Designing an antibody Fv against a beta flower protein

The binder covers a surface made mostly of loops on the 4-fold beta flower protein from Burkholderia cepacia complex. A proline-rich stretch offers hydrophobic side chains and accessible backbone, flanked by basic residues, a tryptophan, asparagines and a strand aspartate. All structures and outcomes here are computed, and none has been tested experimentally.

Target: MLALYQKNGAVYAWLDETSGRILDLRGKNLAFVDGDSVYGWNGRHIGWWQDGHIRDQNGAVAMFTDAASNLGVVAPVKAVRPVQPIKSIAPIRPVKSVKPIRPVRQLSWAAKMPF

Starting design: VH: QVQLVQSGAEVKKPGSSVKVSCKASGYTFNDLVFNWVRQAPGQGLEWIGQIIVGYDTINYNAKFQGRVTITVDKSTTTAYMELSSLRSEDTAVYFCAGMELDTRDAGREYWGQGTTVTVSS VL: DIQMTQSPSSLSASVGDRVTITCKASQDIKDELAWYQQKPGKAPKFLIYYADILGWGVPDRFSGSGSGTDFTLTISSLQPEDFATYFCQQLKSSPWTFGQGTKLEIK

Predicted complex (target, then binder):
Amino acid sequence: MLALYQKNGAVYAWLDETSGRILDLRGKNLAFVDGDSVYGWNGRHIGWWQDGHIRDQNGAVAMFTDAASNLGVVAPVKAVRPVQPIKSIAPIRPVKSVKPIRPVRQLSWAAKMPF
Amino acid sequence: QVQLVQSGAEVKKPGSSVKVSCKASGYTFNDLVFNWVRQAPGQGLEWIGQIIVGYDTINYNAKFQGRVTITVDKSTTTAYMELSSLRSEDTAVYFCAGMELDTRDAGREYWGQGTTVTVSS
Amino acid sequence: DIQMTQSPSSLSASVGDRVTITCKASQDIKDELAWYQQKPGKAPKFLIYYADILGWGVPDRFSGSGSGTDFTLTISSLQPEDFATYFCQQLKSSPWTFGQGTKLEIK
Repeated sequence: MLALYQKNGAVYAWLDETSGRILDLRGKNLAFVDGDSVYGWNGRHIGWWQDGHIRDQNGAVAMFTDAASNLGVVAPVKAVRPVQPIKSIAPIRPVKSVKPIRPVRQLSWAAKMPF
Repeated sequence: QVQLVQSGAEVKKPGSSVKVSCKASGYTFNDLVFNWVRQAPGQGLEWIGQIIVGYDTINYNAKFQGRVTITVDKSTTTAYMELSSLRSEDTAVYFCAGMELDTRDAGREYWGQGTTVTVSS
Repeated sequence: DIQMTQSPSSLSASVGDRVTITCKASQDIKDELAWYQQKPGKAPKFLIYYADILGWGVPDRFSGSGSGTDFTLTISSLQPEDFATYFCQQLKSSPWTFGQGTKLEIK
């Protein structure tokens, strides 16, 4: 799984590239990626996946992987990665909300995590 | 383990309403997603809607929007589906199905036994 | 709405046969497809989700494949308990539509 680093450089979550799921540090389901979009497990659109990173609904950077590009912010020094958790089983995704209009990218960090 | 038990069969007149219950027994009700599905006699399956209990999020098939209300009672761990303005074509077996969002049990879906609703004049 | 078309509508086969049932979506659903088995008078049973992942307790003689618009359920060696009606369902977008069903009968 890929580490999702937050503004302070700590790992916030894990991206399971096989299922598109975003898992917390204990292996519980937080969100999922479908194409260019990030959804909560209530089916609501909560963010955008692009260029190896996640942006919030304002277009600000929430978190990034080692493969990230085009952040437009200064990336932090990355903390030591925690041990990857045992994954929870992939549930059936809920009905997904209609995608909003993609926001213009901001040159800023998100004020709060979208999940 | 989660078990889903539905209310008993109903015979209804056209224009009336029916409310089908689906009682979950198990200890993670807030982790459940309920889906309601119906099957007319000799026909295929039709999805009615879903409720995501922990998020209080409800999604309806647009075909039923305006006639269906899906609710939960967290204190009794029961999901409900109410269908109003009944017509003969609403005669079907109504099923609830549930899945836990945060589980280590692979892809486990629980089904109620079905509730037969007959609409006749 | 996404239309799901199953083929064949019915199928006769013998115990031990390899059976293939297909499902075609009217638009790209990626891997968001489930398969169900239903016996008369019973609730559907969840077989496969995400096109190829076996549900809990499903025998490994069942397998799913496909992506995009074309999907296949395969039973590698039919058992007596496999004679039932099979449905596919797309889980990509609301409304979550089912195929019309494929009735698998004993020959």

HC and LC mark the binder's heavy and light chains, each numbered sequentially rather than by an antibody scheme. The starting design is the first lead.

Step 1. The edits are LC Tyr49 to Trp and LC Trp96 to Asp. The framework tyrosine hydrogen-bonds to the backbone of target Ala90 and touches Ile92, while the CDR-L3 tryptophan covers target Arg93, Pro94 and Val95. Predicted affinity decreases sharply, and no reliable pose emerges. Putting a charge against proline and valine is probably costly, though either edit could be responsible.

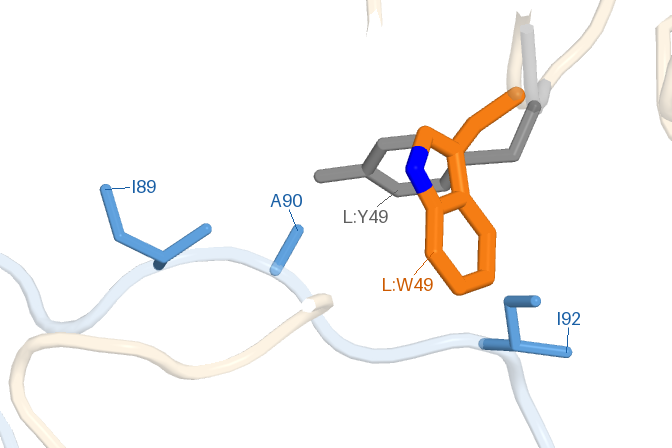
LC Tyr49 to Trp beside target Ile89, Ala90 and Ile92, with the old side chain gray, the new one orange and the target blue. Throughout, dashed lines are the polar contacts of just the one model drawn; only those that persist from model to model count as bonds in the text.

Step 2. HC Thr57 to Phe, in CDR-H2, comes with LC Tyr50 to Ala, in CDR-L2. The threonine grazes target Asn42 and Arg44; the tyrosine lies against target Pro91 and Arg93 and hydrogen-bonds to their backbone. There is a large decrease in predicted affinity, with no dependable pose. Alanine can replace neither the ring nor the hydroxyl, making it the likelier cause.

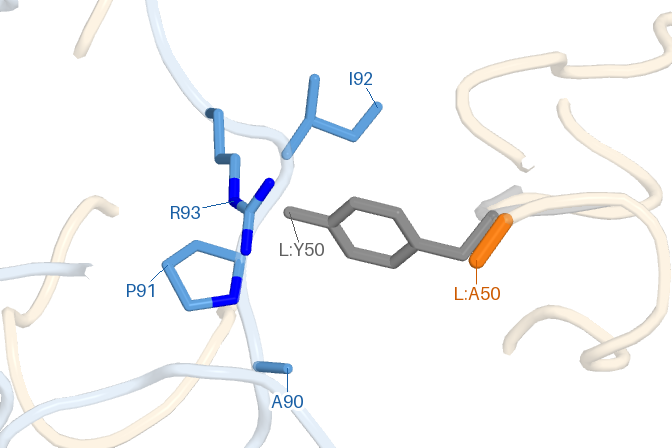
LC Tyr50 to Ala along target Ala90 through Arg93.

Step 3. HC Met99 to Tyr changes a CDR-H3 residue resting on target Pro91 and Ile92. Predicted affinity increases, and this becomes the current lead. The tyrosine contacts target Ile92 and Arg93 and hydrogen-bonds to the latter's backbone. A ring with a polar tip seems well suited to a hydrophobic loop with exposed peptide groups.

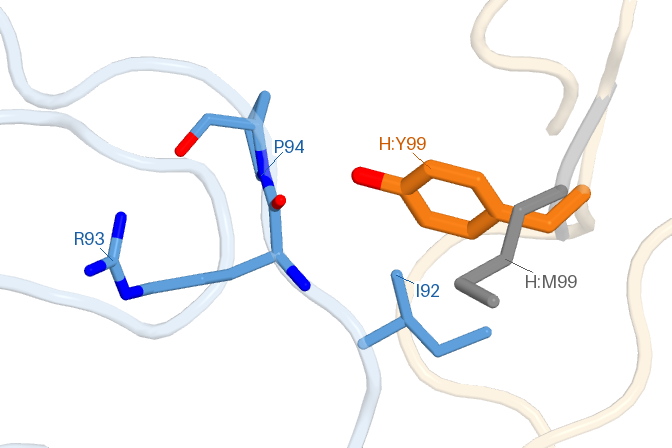
HC Met99 to Tyr near target Ile92, Arg93 and Pro94.

Step 4. HC Ala106 to Met lengthens a CDR-H3 side chain that sits against target Ile89. Predicted affinity decreases steeply. The methionine only brushes that isoleucine and the binder shifts, suggesting that the longer chain does not fit where alanine did.

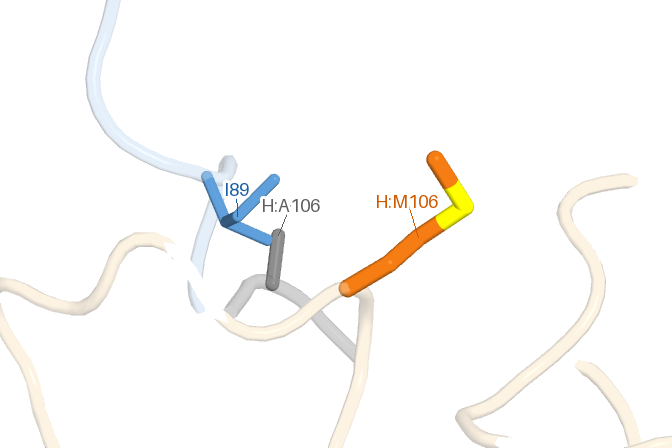
HC Ala106 to Met beside target Ile89.

Step 5. This step combines HC Leu101 to Asn, HC Ala106 to Tyr and LC Trp96 to Phe. The CDR-H3 leucine touches target Asn42 and Pro94, the alanine target Ile89, and the tryptophan target Pro94 and Val95. A large decrease in predicted affinity follows, and the binder cannot be placed with confidence. Lost hydrophobic surface and crowding at HC position 106 are both plausible reasons.

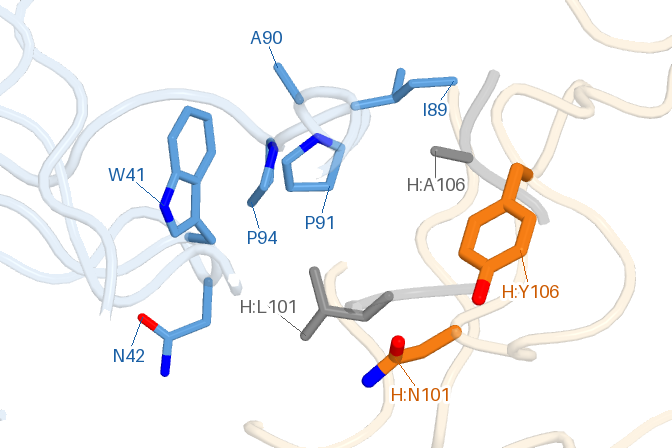
HC Leu101 to Asn and HC Ala106 to Tyr among target Trp41, Asn42, Ile89 and Pro94.

Step 6. LC Lys92 to Gln neutralizes a CDR-L3 residue that forms a salt bridge with target Asp34. The lysine also lies near the like charge of target Lys96, which its backbone hydrogen-bonds to. Predicted affinity decreases greatly. Glutamine scarcely reaches either partner, so the salt bridge appears to outweigh any repulsion.

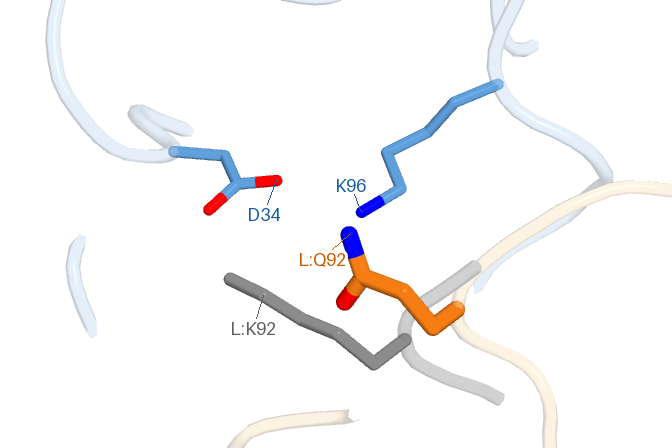
LC Lys92 to Gln with target Asp34 and Lys96.

Step 7. HC Tyr99 to Gly is paired with LC Ile53 to Val. The tyrosine engages target Ile92 and Arg93, whereas the CDR-L2 isoleucine merely skims target Ile89 and Ala90. The pair decreases predicted affinity sharply and leaves the pose uncertain. Removing a central ring probably matters more than trimming a peripheral side chain.

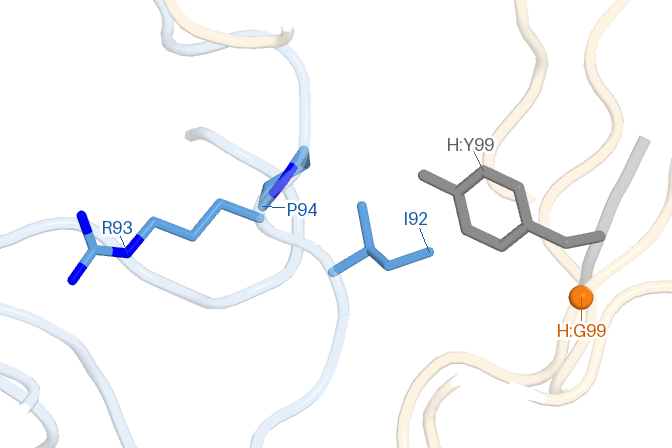
HC Tyr99 to Gly near target Ile92, Arg93 and Pro94.

Step 8. The edits are HC Tyr99 to Gln and, in CDR-L3, LC Leu91 to Asn. Both old residues hydrogen-bond to target Arg93, the leucine through its own backbone, and the tyrosine also touches target Ile92. Predicted affinity decreases. In a shifted pose, both new residues contact target Ile92 and bond to the loop's backbone. Those bonds apparently fail to make up for the lost hydrophobic bulk.

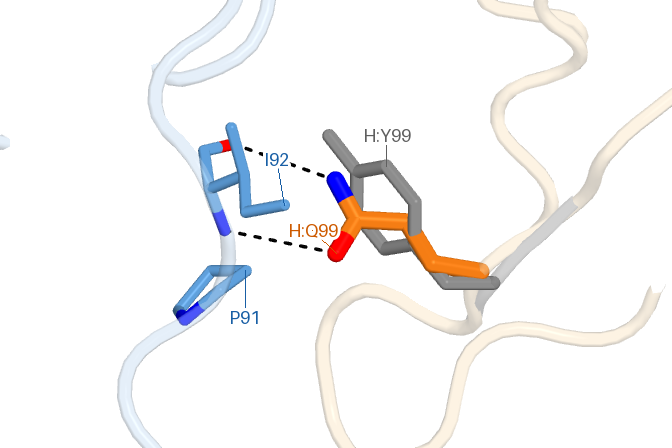
HC Tyr99 to Gln beside target Pro91 and Ile92.

Step 9. HC Tyr55 to Phe, HC Leu101 to Thr and LC Lys30 to Asp go in together. The CDR-H2 tyrosine hydrogen-bonds to target Asn42 and touches Arg44, the leucine meets target Asn42 and Pro94, and the CDR-L1 lysine pairs with target Asp34. Predicted affinity decreases by a wide margin, without a trustworthy pose. Charge repulsion at target Asp34 is one likely cause, and the loss of leucine another.

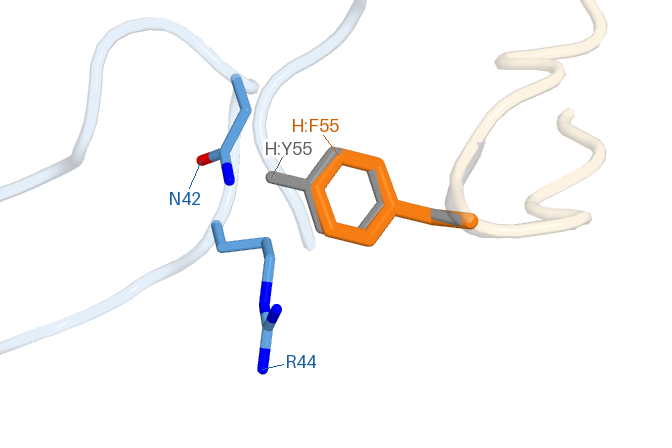
HC Tyr55 to Phe with target Asn42 and Arg44.

Step 10. This step makes HC Ile52 to Val and HC Tyr55 to Phe in CDR-H2, and HC Arg104 to Phe in CDR-H3. The isoleucine touches target Pro94 and the tyrosine target Asn42 and Arg44, while the arginine has no consistent partner. Predicted affinity increases, so all three edits join the current lead. The pose shifts, with HC Val52 against target Asn42 and HC Phe55 against target Trp41 and Asn42. HC Phe104 now covers target Lys28, Ile86, Lys87 and Ser88. Trading a positive charge for a ring beside these lysines plausibly helps, but its share cannot be separated out.

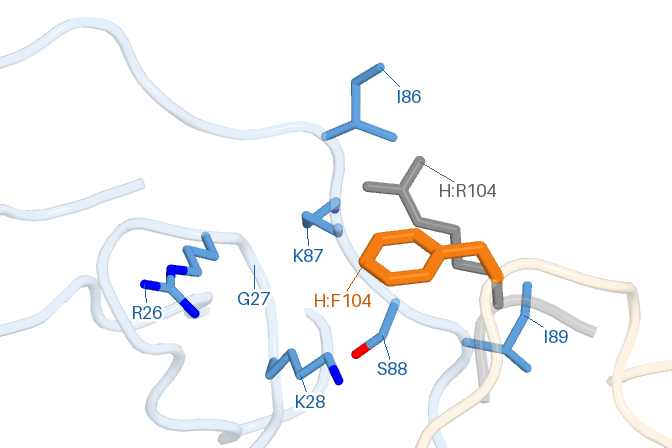
HC Arg104 to Phe near target Lys28, Ile86, Lys87 and Ser88.

Step 11. The edits are HC Tyr99 to Gly, HC Leu101 to Tyr and LC Lys92 to Arg. In the current lead, the tyrosine sits on target Pro91 and Ile92, the leucine contacts target Trp41, Pro91 and Asn29, and the lysine bridges to target Asp34. Predicted affinity decreases heavily, and no convincing pose is found. The glycine, shared with step 7, is a suspect, although it is never tested alone.

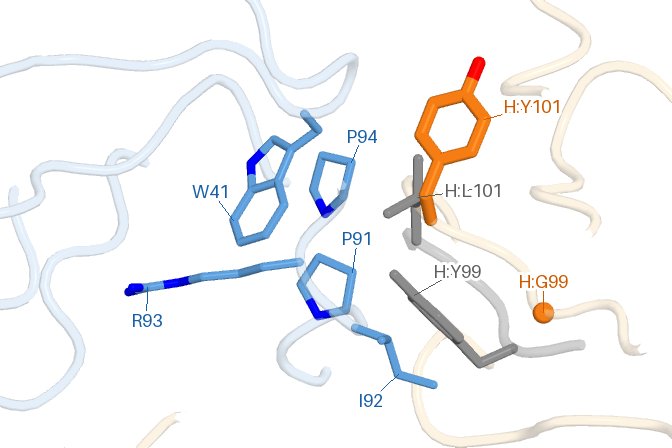
HC Leu101 to Tyr and HC Tyr99 to Gly by target Trp41 and Pro91 through Pro94.

Step 12. HC Asp102 to Gln and HC Asp105 to Glu both fall in CDR-H3. The first aspartate touches target Lys28 and hydrogen-bonds to Asn29; the second hardly reaches target Ile89. The result is an increase in predicted affinity, and both edits are kept. Glutamine lies against target Lys28 and Asn29 and retains the bond to the latter's backbone, while HC Thr57 gains a hydrogen bond to target Asn42. The glutamate stays peripheral, so the glutamine's reach is the likelier explanation.

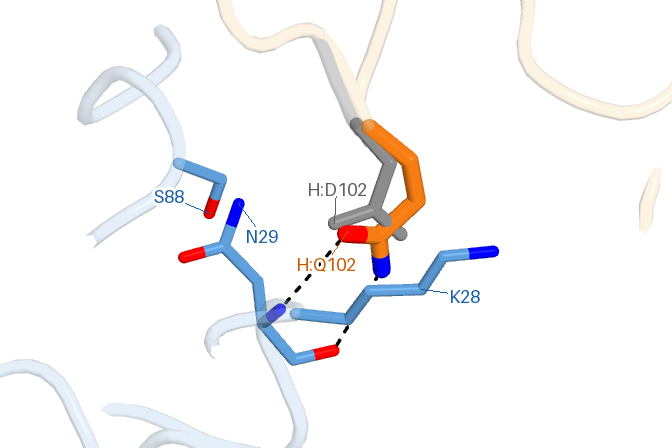
HC Asp102 to Gln with target Lys28, Asn29 and Ser88.

Step 13. LC Ser94 to Tyr enlarges a CDR-L3 residue touching target Val95. Predicted affinity decreases. The tyrosine still meets that valine, but HC Trp47 loses its contact there and HC Gln50 loses its hold on target Pro94 and Val95. The ring seems to displace existing interactions.

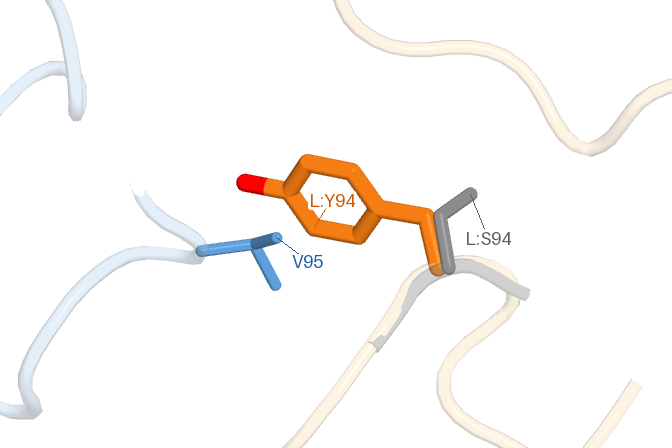
LC Ser94 to Tyr beside target Val95.

Step 14. HC Tyr99 to His accompanies HC Phe104 to Asp. The tyrosine contacts target Pro91 and Ile92, bonding to the latter's backbone, and the phenylalanine covers target Ile86 through Ser88. Together they decrease predicted affinity sharply. Histidine touches target Ile92 without the hydrogen bond, and aspartate forms a salt bridge with target Lys28. That ion pair seems a poor substitute for what the two larger rings supplied.

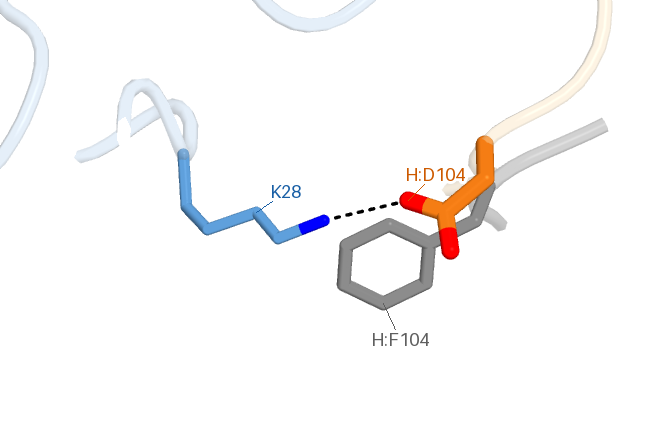
HC Phe104 to Asp next to target Lys28.

Step 15. HC Phe55 to Tyr comes with HC Leu101 to Ser. Both old residues lean on target Trp41; the phenylalanine also meets target Asn42, and the leucine target Pro91 and Asn29. Predicted affinity shows a large decrease, and the pose is unresolved. Earlier leads tolerate this tyrosine, which points toward the loss of leucine's hydrophobic contacts.

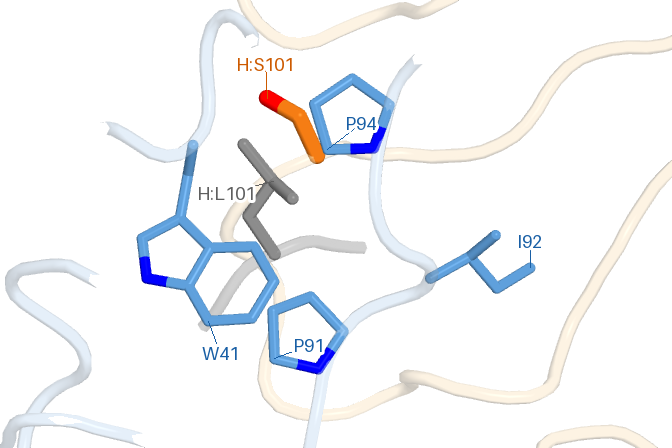
HC Leu101 to Ser near target Trp41, Pro91, Ile92 and Pro94.

Step 16. The edits are HC Val33 to Lys, in CDR-H1, and HC Glu105 to Arg. The old residues make only glancing contact with target Pro94 and Ile89, respectively. Predicted affinity decreases steeply, with no reliable pose. Such faint contacts do not explain this, though added positive charge may be unwelcome near a basic surface.

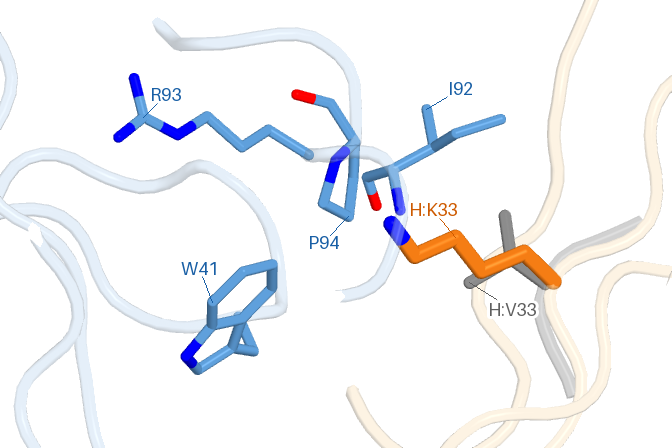
HC Val33 to Lys near target Trp41, Ile92, Arg93 and Pro94.

The best design is the lead from step 12: VH: QVQLVQSGAEVKKPGSSVKVSCKASGYTFNDLVFNWVRQAPGQGLEWIGQIVVGFDTINYNAKFQGRVTITVDKSTTTAYMELSSLRSEDTAVYFCAGYELQTFEAGREYWGQGTTVTVSS VL: DIQMTQSPSSLSASVGDRVTITCKASQDIKDELAWYQQKPGKAPKFLIYYADILGWGVPDRFSGSGSGTDFTLTISSLQPEDFATYFCQQLKSSPWTFGQGTKLEIK

It carries HC Ile52 to Val, Tyr55 to Phe, Met99 to Tyr, Asp102 to Gln, Arg104 to Phe and Asp105 to Glu, with the LC unchanged. Its interface is confidently modelled, and its predicted affinity is far above that of the start.

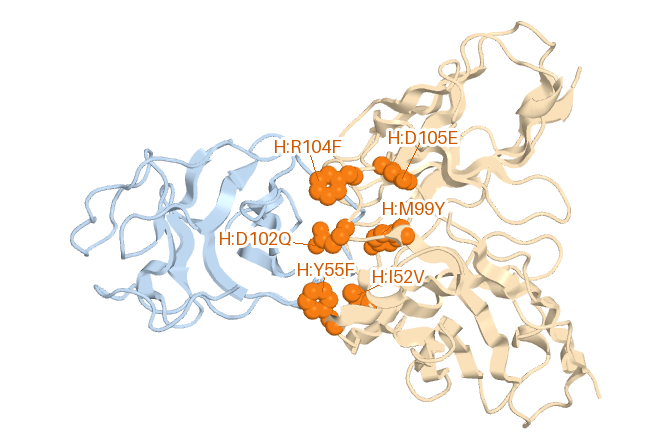
The final complex, with the target pale blue, the binder pale orange and the changed side chains as orange spheres.

The predictions favor a binder that covers target Pro91 through Val95 with rings while hydrogen-bonding to the loop's backbone. Tyrosine at HC 99 and LC 50 does both, supported by LC Trp96 and HC Trp47. They also favor leucine at HC 101 against target Trp41, and lysine at LC 92 opposite target Asp34. Phenylalanine at HC 104 and a neutral amide at HC 102 appear to suit the lysine-bearing edge, though that evidence comes from combined edits. The predictions argue against extra bulk at HC 106 or LC 94 and, less directly, against small or polar replacements for the central hydrophobic residues, an acid facing target Asp34, and added positive charge near the basic loop.